# Fitting a minibinder to a cyclin-like protein

How can a small helical protein cover a surface where oily and charged side chains lie side by side? Nonpolar groups gain from being shielded from water, but charged groups pay for burial unless they find a partner. This is the problem posed by a site on a cyclin-like domain-containing protein from Percomorphaceae, whose sequence here may be just one domain.

Target: MAVHRGPSTKWLFTREQLENTPSRRCGIEADKELAYRQQAANLIQEIGQRLNVSQLIINTAIVYMHRFYMIHSFTKFNRNIISQTTLFLAAKVEEQPRKLEHVIKIAHAWINPQDPPLDTKSNVSKLSEVLRSLGLCQYIIF

Starting binder, 66 residues: SRSEELEALKARVRSKLEAAKKELKELEEESASGSGSESGFLEINISIFLIRIYERQLSYIDALQQ

Predicted starting complex, target first:
């Protein structure tokens, strides 16, 4: 079946395309990729609720996460970082922005509940990872 | 109708563009006050990036309407 790639169908995928993602090409099996996608979606939901953003924003971020991993592999882009990135971006796009530092702190507290609060060195490292991933995210908004 | 759909899309993109411009102005004011941070500069860059994207979308919609 020929794949139609107009603007209105850019993110509509055949079953064959869904089984040939970048992650699959990097050796991640289908069931593991599905688990990673579910884990990222769950993380977006949890962080979004703690940020007090609307369910619309959470759902938008989840769509962005799925789009991101149709063009990038889980082996190359940490799902915890992409979940924060897509949520921050979705909040901006839906006109209810949250401060990036707040998103990072809330995510850290949820992901690492037994670790101390985020410190200056940890902020710099996580900020750098987010900066890199945000440079890659422009394509997924549309 | 396609014409009505294009006008509605255009209005939504214009609204997002104005919101992004407003946020950029606010972020730049925070930076000028000396309260800037690495995350603040990133947010400025993202707002500039979104503005460019929305402007490109408006140009594309204008082209479709000709």
């Amino acid at each position: 079946m020929a794949v139609h790639r107009g603007p209105s169908t850019k993110w509509l995928f055949t079953r064959e395309q869904l089984e040939n993602t970048p992650s699959r090409r990097c050796g991640i099996e289908a069931d593991k990729e599905l688990a990673y996608r579910q884990q990222a979606a769950n993380l977006i939901q949890e962080i979004g609720q703690r940020l007090n953003v609307s369910q619309l924003i959470i759902n938008t971020a989840i769509v962005y996460m799925h789009r991101f991993y149709m063009i990038h592999s889980f082996t190359k882009f940490n799902r915890n970082i992409i979940s924060q990135t897509t949520l921050f971006l979705a909040a901006k796009v839906e006109e209810q922005p949250r401060k990036l530092e707040h998103v990072i702190k809330i995510a850290h507290a949820w992901i690492n509940p037994q670790d101390p609060p985020l410190d200056t060195k940890s902020n710099v490292s996580k900020l750098s990872e987010v900066l890199r991933s945000l440079g890659l995210c422009q394509y997924i908004i549309f | 109708s396609r014409s009505e759909e294009l006008e509605a899309l255009k209005a939504r993109v214009r609204s997002k563009l104005e919101a992004a411009k407003k946020e950029l102005k606010e972020l730049e004011e925070e930076s000028a006050s000396g309260s800037g941070s690495e995350s603040g500069f990133l947010e400025i860059n993202i707002s500039i990036f979104l503005i460019r994207i929305y402007e490109r979308q408006l140009s594309y919609i204008d082209a479709l309407q000709q």

Every structure and binding outcome below comes from a prediction model, not from measurement. Each step makes substitutions in the binder and is compared with the best design so far. At first this is the starting binder, which the model cannot place reliably on the target.

## Step 1: p.Gln57Arg

What does a positive charge in helix 2 do?

Prediction: The calculation disfavors it. Arginine is longer than glutamine, but neither version has a dependable pose, so contacts cannot explain the result.

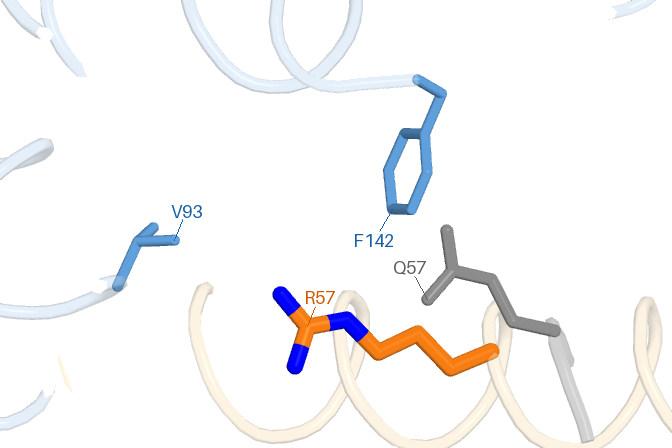
Binder p.Gln57Arg with target Val93 and Phe142; close-ups show the old side chain in gray, the new in orange and target residues in blue. Here and below, any dashes link polar atoms that lie close in one sampled model; only those that persist from model to model count as bonds in the text.

## Step 2: p.Ser15Asp and p.Glu43Tyr

What if helix 1 gains an acid while helix 2 trades one for a ring?

Prediction: By the model, this variant is less likely to bind. Its placement remains uncertain, and the effects of the two substitutions cannot be separated.

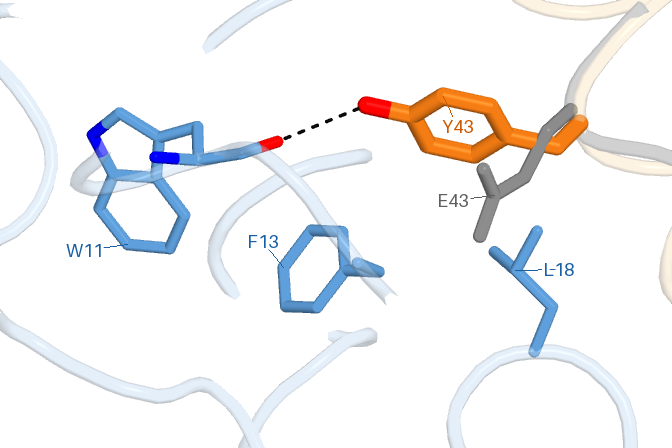
Binder p.Glu43Tyr with target Trp11, Phe13 and Leu18, the old binder overlaid on the new pose.

## Step 3: p.Glu43Trp

How does tryptophan alone fare at this helix 2 position?

Prediction: It is disfavored. A large aromatic surface replaces a negative charge, yet no reliable interface emerges.

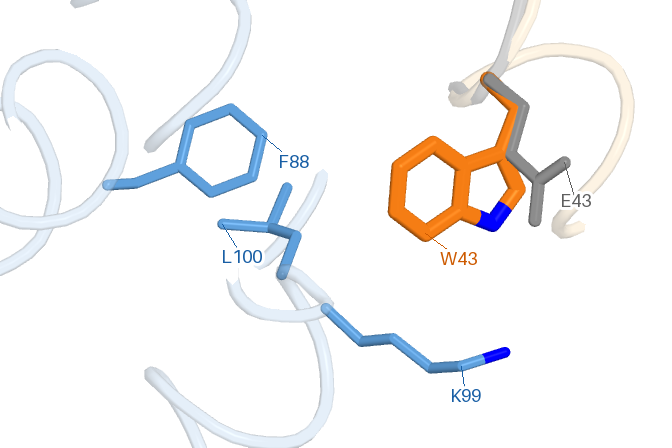
Binder p.Glu43Trp with target Phe88, Lys99 and Leu100, the old binder overlaid on the new pose.

## Step 4: p.Ile46Phe

What follows from swapping a branched hydrophobe in helix 2 for an aromatic one?

Prediction: The calculation finds little difference. Both versions lack a settled pose, and Ile46 stays.

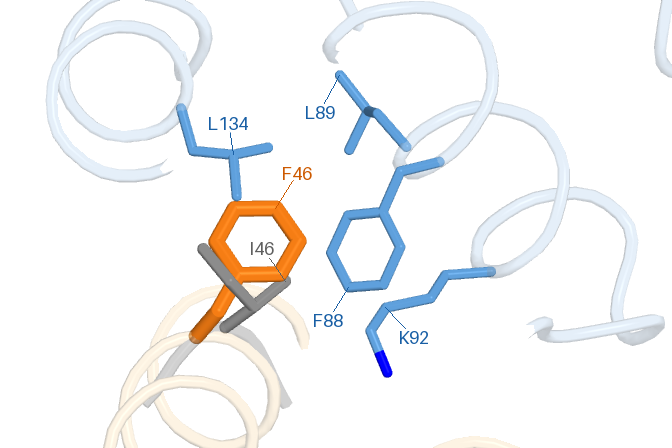
Binder p.Ile46Phe with target Phe88, Leu89, Lys92 and Leu134.

## Step 5: p.Tyr54Met

How does a flexible side chain compare with a ring in helix 2?

Prediction: Binding becomes less likely, by the model. Methionine gives up both the ring and its hydroxyl, but no trustworthy contacts show which matters.

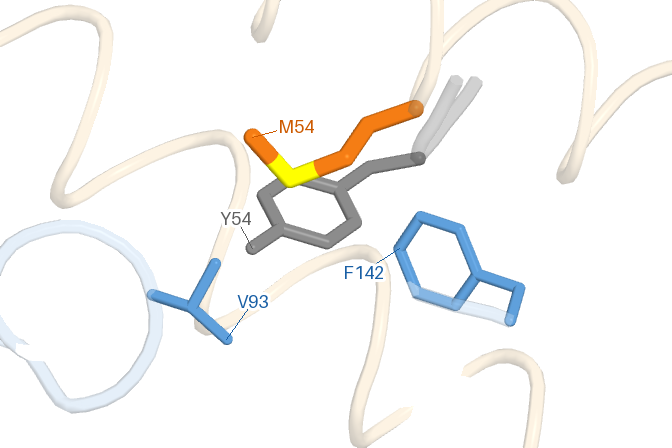
Binder p.Tyr54Met with target Val93 and Phe142.

## Step 6: p.Glu43Val

What about a small hydrophobe at position 43?

Prediction: Valine is disfavored, and the pose stays unresolved. With both large and small nonpolar replacements faring worse, glutamate itself may offer something useful. The starting binder remains the best design so far.

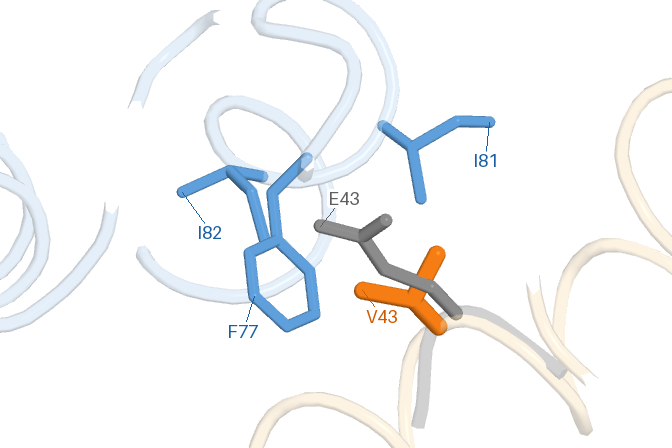
Binder p.Glu43Val with target Phe77, Ile81 and Ile82, the old binder overlaid on the new pose.

## Step 7: p.Ser39Ala

What does removing a hydroxyl early in helix 2 do?

Prediction: The calculation favors it. A confident pose appears, with binder Ala39 resting against target Glu101 and Val124. Alanine may help by stabilizing the helix and presenting a methyl group where a hydroxyl would have to shed water. Ala39 is carried forward.

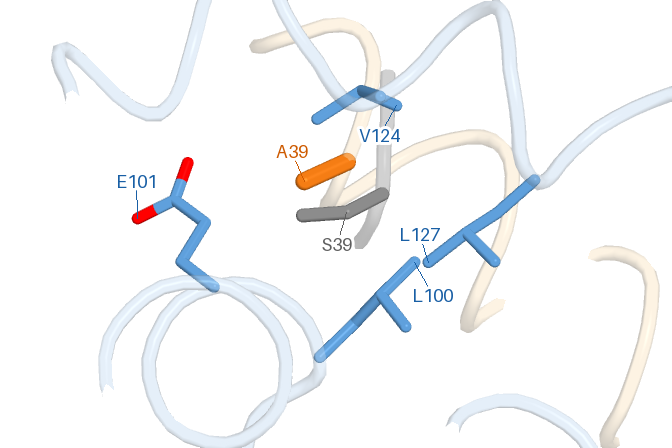
Binder p.Ser39Ala with target Leu100, Glu101, Val124 and Leu127.

## Step 8: p.Ala19Met and p.Gln57Phe

How does the binder respond to a larger hydrophobe in each helix?

Prediction: The pair is less likely to bind, by the model. Binder Ala19 lies against target Glu95, and binder Gln57 against target Phe142; with the substitutions, the pose becomes unreliable. Either larger side chain might crowd its neighbor.

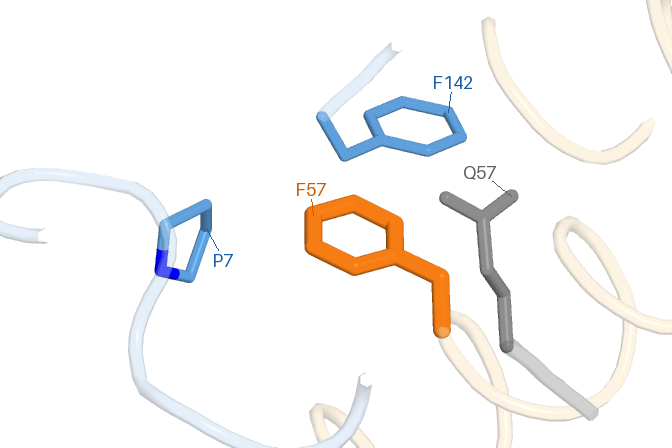
Binder p.Gln57Phe with target Pro7 and Phe142.

## Step 9: p.Ser47Trp and p.Gln57Met

What if two polar residues in helix 2 turn hydrophobic?

Prediction: The calculation strongly disfavors this. Binder Ser47 hydrogen-bonds to target Lys92 and binder Gln57 meets target Phe142, whereas the variant has no dependable placement. Replacing a small hydrogen-bond acceptor with a bulky indole is a plausible cause, though methionine may contribute.

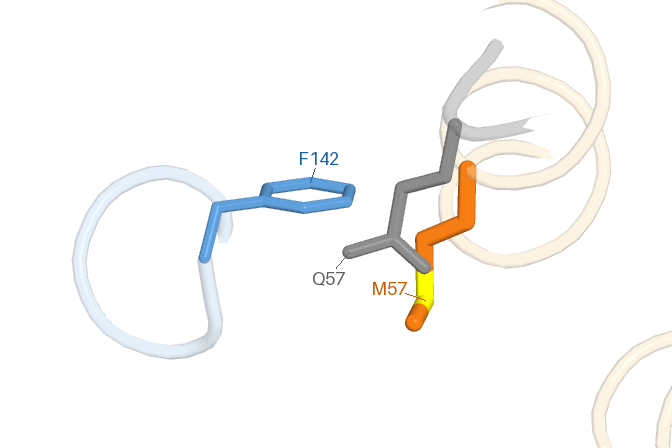
Binder p.Gln57Met with target Phe142.

## Step 10: p.Leu42Phe

How does a ring compare with leucine in helix 2?

Prediction: Phenylalanine is disfavored. Binder Leu42 nestles against target Leu100, Ser128 and Leu131, and the model loses confidence in the pose once it is replaced. The patch is largely nonpolar, so size or shape is the likely difficulty.

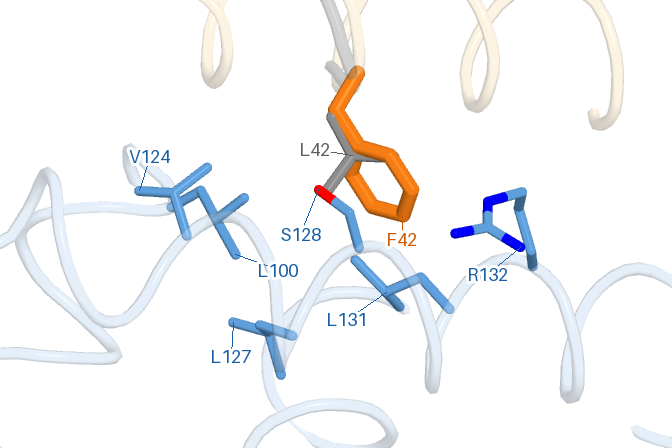
Binder p.Leu42Phe with target Leu100, Val124, Ser128 and Leu131.

## Step 11: p.Leu50Tyr

What happens when another helix 2 leucine becomes tyrosine?

Prediction: By the model, binding is far less likely. Binder Leu50 lies against target Lys92, whose long hydrocarbon stem can serve as a nonpolar surface. Tyr50 leaves no reliable pose, perhaps because its rigid ring and hydroxyl do not fit there.

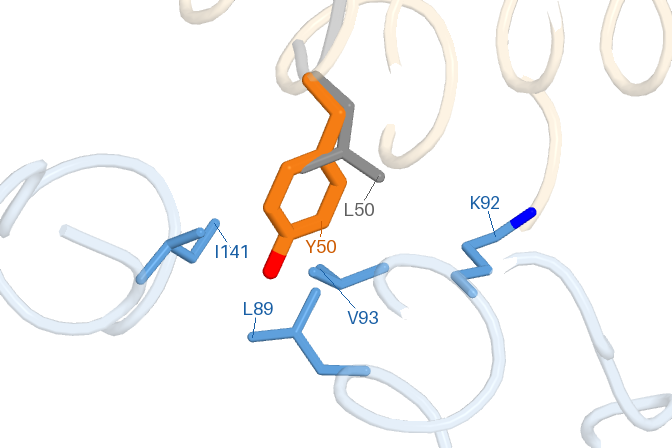
Binder p.Leu50Tyr with target Leu89, Lys92, Val93 and Ile141, the variant overlaid on the earlier design's pose.

## Step 12: p.Glu30Lys

What does a charge reversal in helix 1 do?

Prediction: It is heavily disfavored by the calculation. Binder Glu30 forms a salt bridge with target Lys99, while the Lys30 variant cannot be placed with confidence. Attraction probably turns into repulsion. The best design so far still carries only p.Ser39Ala.

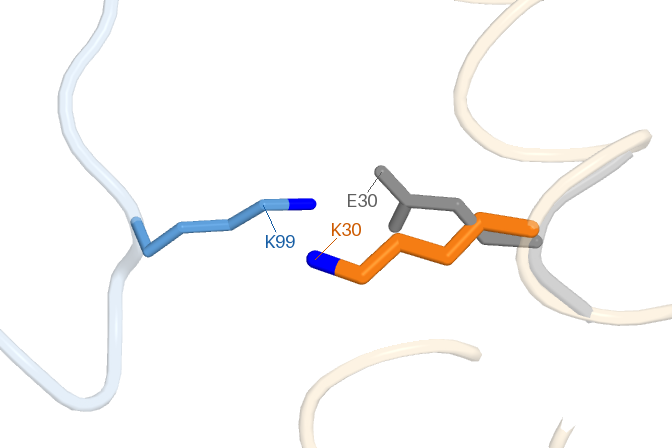
Binder p.Glu30Lys with target Lys99, the variant overlaid on the earlier design's pose.

## Step 13: p.Tyr54Phe

What if position 54 keeps its ring but loses its hydroxyl?

Prediction: This variant is more likely to bind, by the model. Both rings only graze target Val93, so the local contact explains little. The gains are in helix 1: binder Ser15 hydrogen-bonds to target Glu95, and binder Lys16 adds packing and a backbone hydrogen bond to the same residue. A slight reseating may be responsible. Given the earlier methionine result, the position seems to prefer a nonpolar ring to hydrophobicity alone. Phe54 is kept.

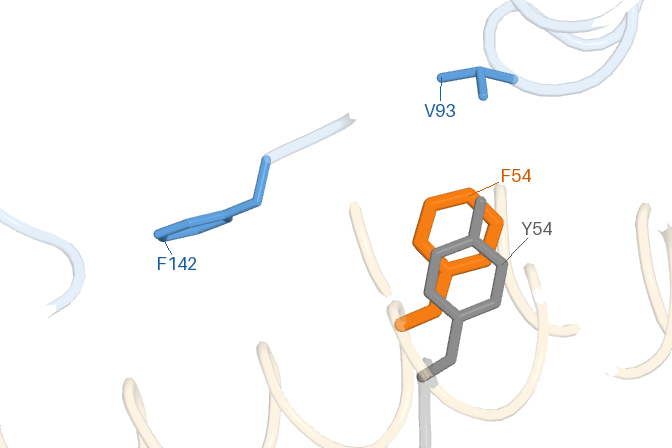
Binder p.Tyr54Phe with target Val93 and Phe142.

## Step 14: p.Leu42Val and p.Ile53Leu

How do two aliphatic swaps in helix 2 fare together?

Prediction: The calculation strongly favors them. Binder Val42 retains the contact with target Leu100 but gives up Ser128 and Leu131. At binder position 53, isoleucine only brushes target Gln138 and Ile141, whereas leucine sits firmly against Ile141 and Phe142. Binder Tyr60 loses its contact with target Pro7.

Less bulk at 42 might let the helix settle, consistent with the phenylalanine result, while leucine's different branching may suit 53. Neither substitution is tested alone, so neither can take the credit. Both are carried forward.

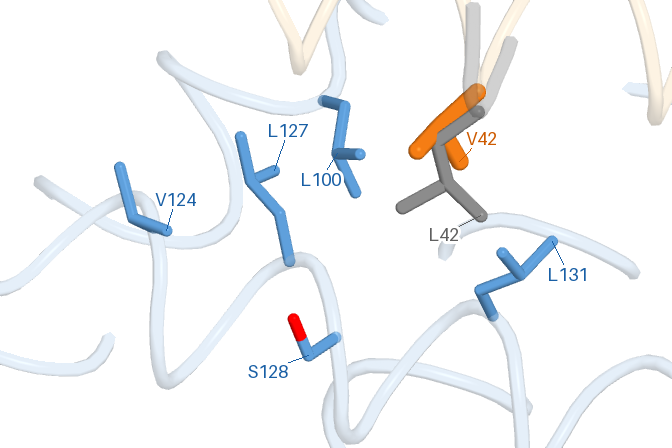
Binder p.Leu42Val with target Leu100, Val124, Ser128 and Leu131.

## Step 15: p.Glu43Asp

What if position 43 keeps its charge on a shorter side chain?

Prediction: Binding is much less likely, by the model. Binder Glu43 lies against target Phe88, Lys99 and Leu100, forming a salt bridge with Lys99 and a hydrogen bond to the Leu100 backbone. Asp43 still touches Phe88 but pairs with target Lys92 instead, losing the other contacts. The position apparently needs both charge and reach, which would also fit the results for tyrosine, tryptophan and valine. Glu43 stays.

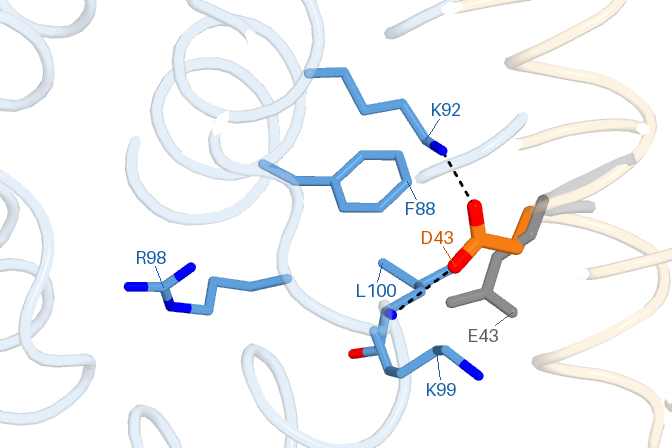
Binder p.Glu43Asp with target Phe88, Lys92, Lys99 and Leu100.

## Step 16: p.Ile46Thr

How does a smaller, more polar residue do at position 46?

Prediction: Threonine is favored by the calculation. Like isoleucine, binder Thr46 rests on target Phe88 and Lys92. Further along helix 2, Leu50 gains a contact with target Leu89, and Phe54 now presses against target Val93. The smaller side chain may let the helix draw closer. Phenylalanine made little difference here, but in a binder with no settled pose. Thr46 is kept.

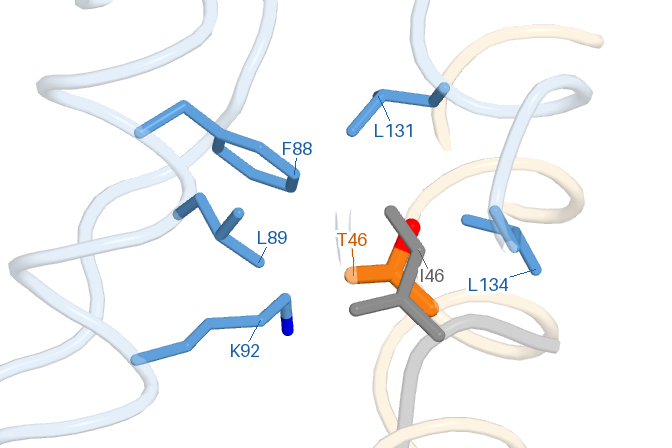
Binder p.Ile46Thr with target Phe88, Leu89, Lys92 and Leu131.

## The resulting design

The best design overall combines p.Ser39Ala, p.Leu42Val, p.Ile46Thr, p.Ile53Leu and p.Tyr54Phe. It has a confidently modelled interface and is predicted to be far more likely to bind than the starting binder.

Final binder: SRSEELEALKARVRSKLEAAKKELKELEEESASGSGSEAGFVEINTSIFLIRLFERQLSYIDALQQ

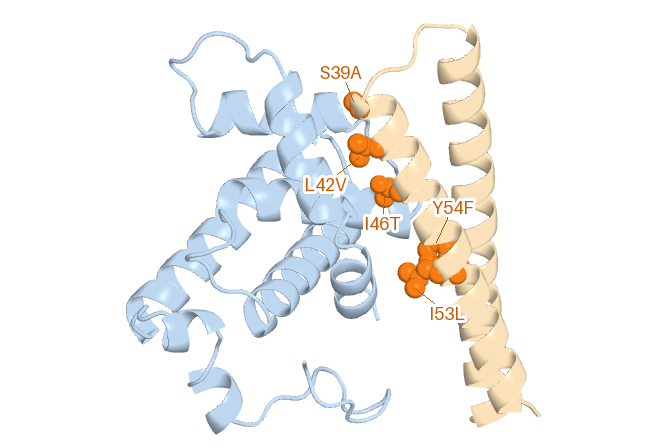
The final complex, with the target in pale blue, the binder in pale orange and side chains that differ from the start as orange spheres.

## What this target wants from a binder

The predictions favor compact side chains early in helix 2: Ala39 against target Glu101 and Val124, Val42 against target Leu100, and Thr46 against target Phe88 and Lys92. Further along, they favor nonpolar packing, with Leu50 on target Leu89, Lys92 and Val93, Leu53 on target Gln138, Ile141 and Phe142, and Phe54 on target Val93. Support for Val42 and Leu53 comes only as a pair.

They also favor well-placed acids. Binder Glu30 and Glu43 both pair with target Lys99, and Glu43 reaches the Leu100 backbone. Target Lys92 is met by binder Glu23 and Ser47, while binder Ser15, Lys16 and Ala19 engage the target's Val93 to Glu95 stretch. None of these last five binder positions is varied alone, so their individual importance is less certain.

The predictions argue against reversing the charge at 30, shortening or removing the acid at 43, placing rings at 42 or 50, and using methionine at 54. Gln57, beside target Phe142, is not bettered in any variant tried. Overall, the model favors close fit and matched charges over added hydrophobic bulk.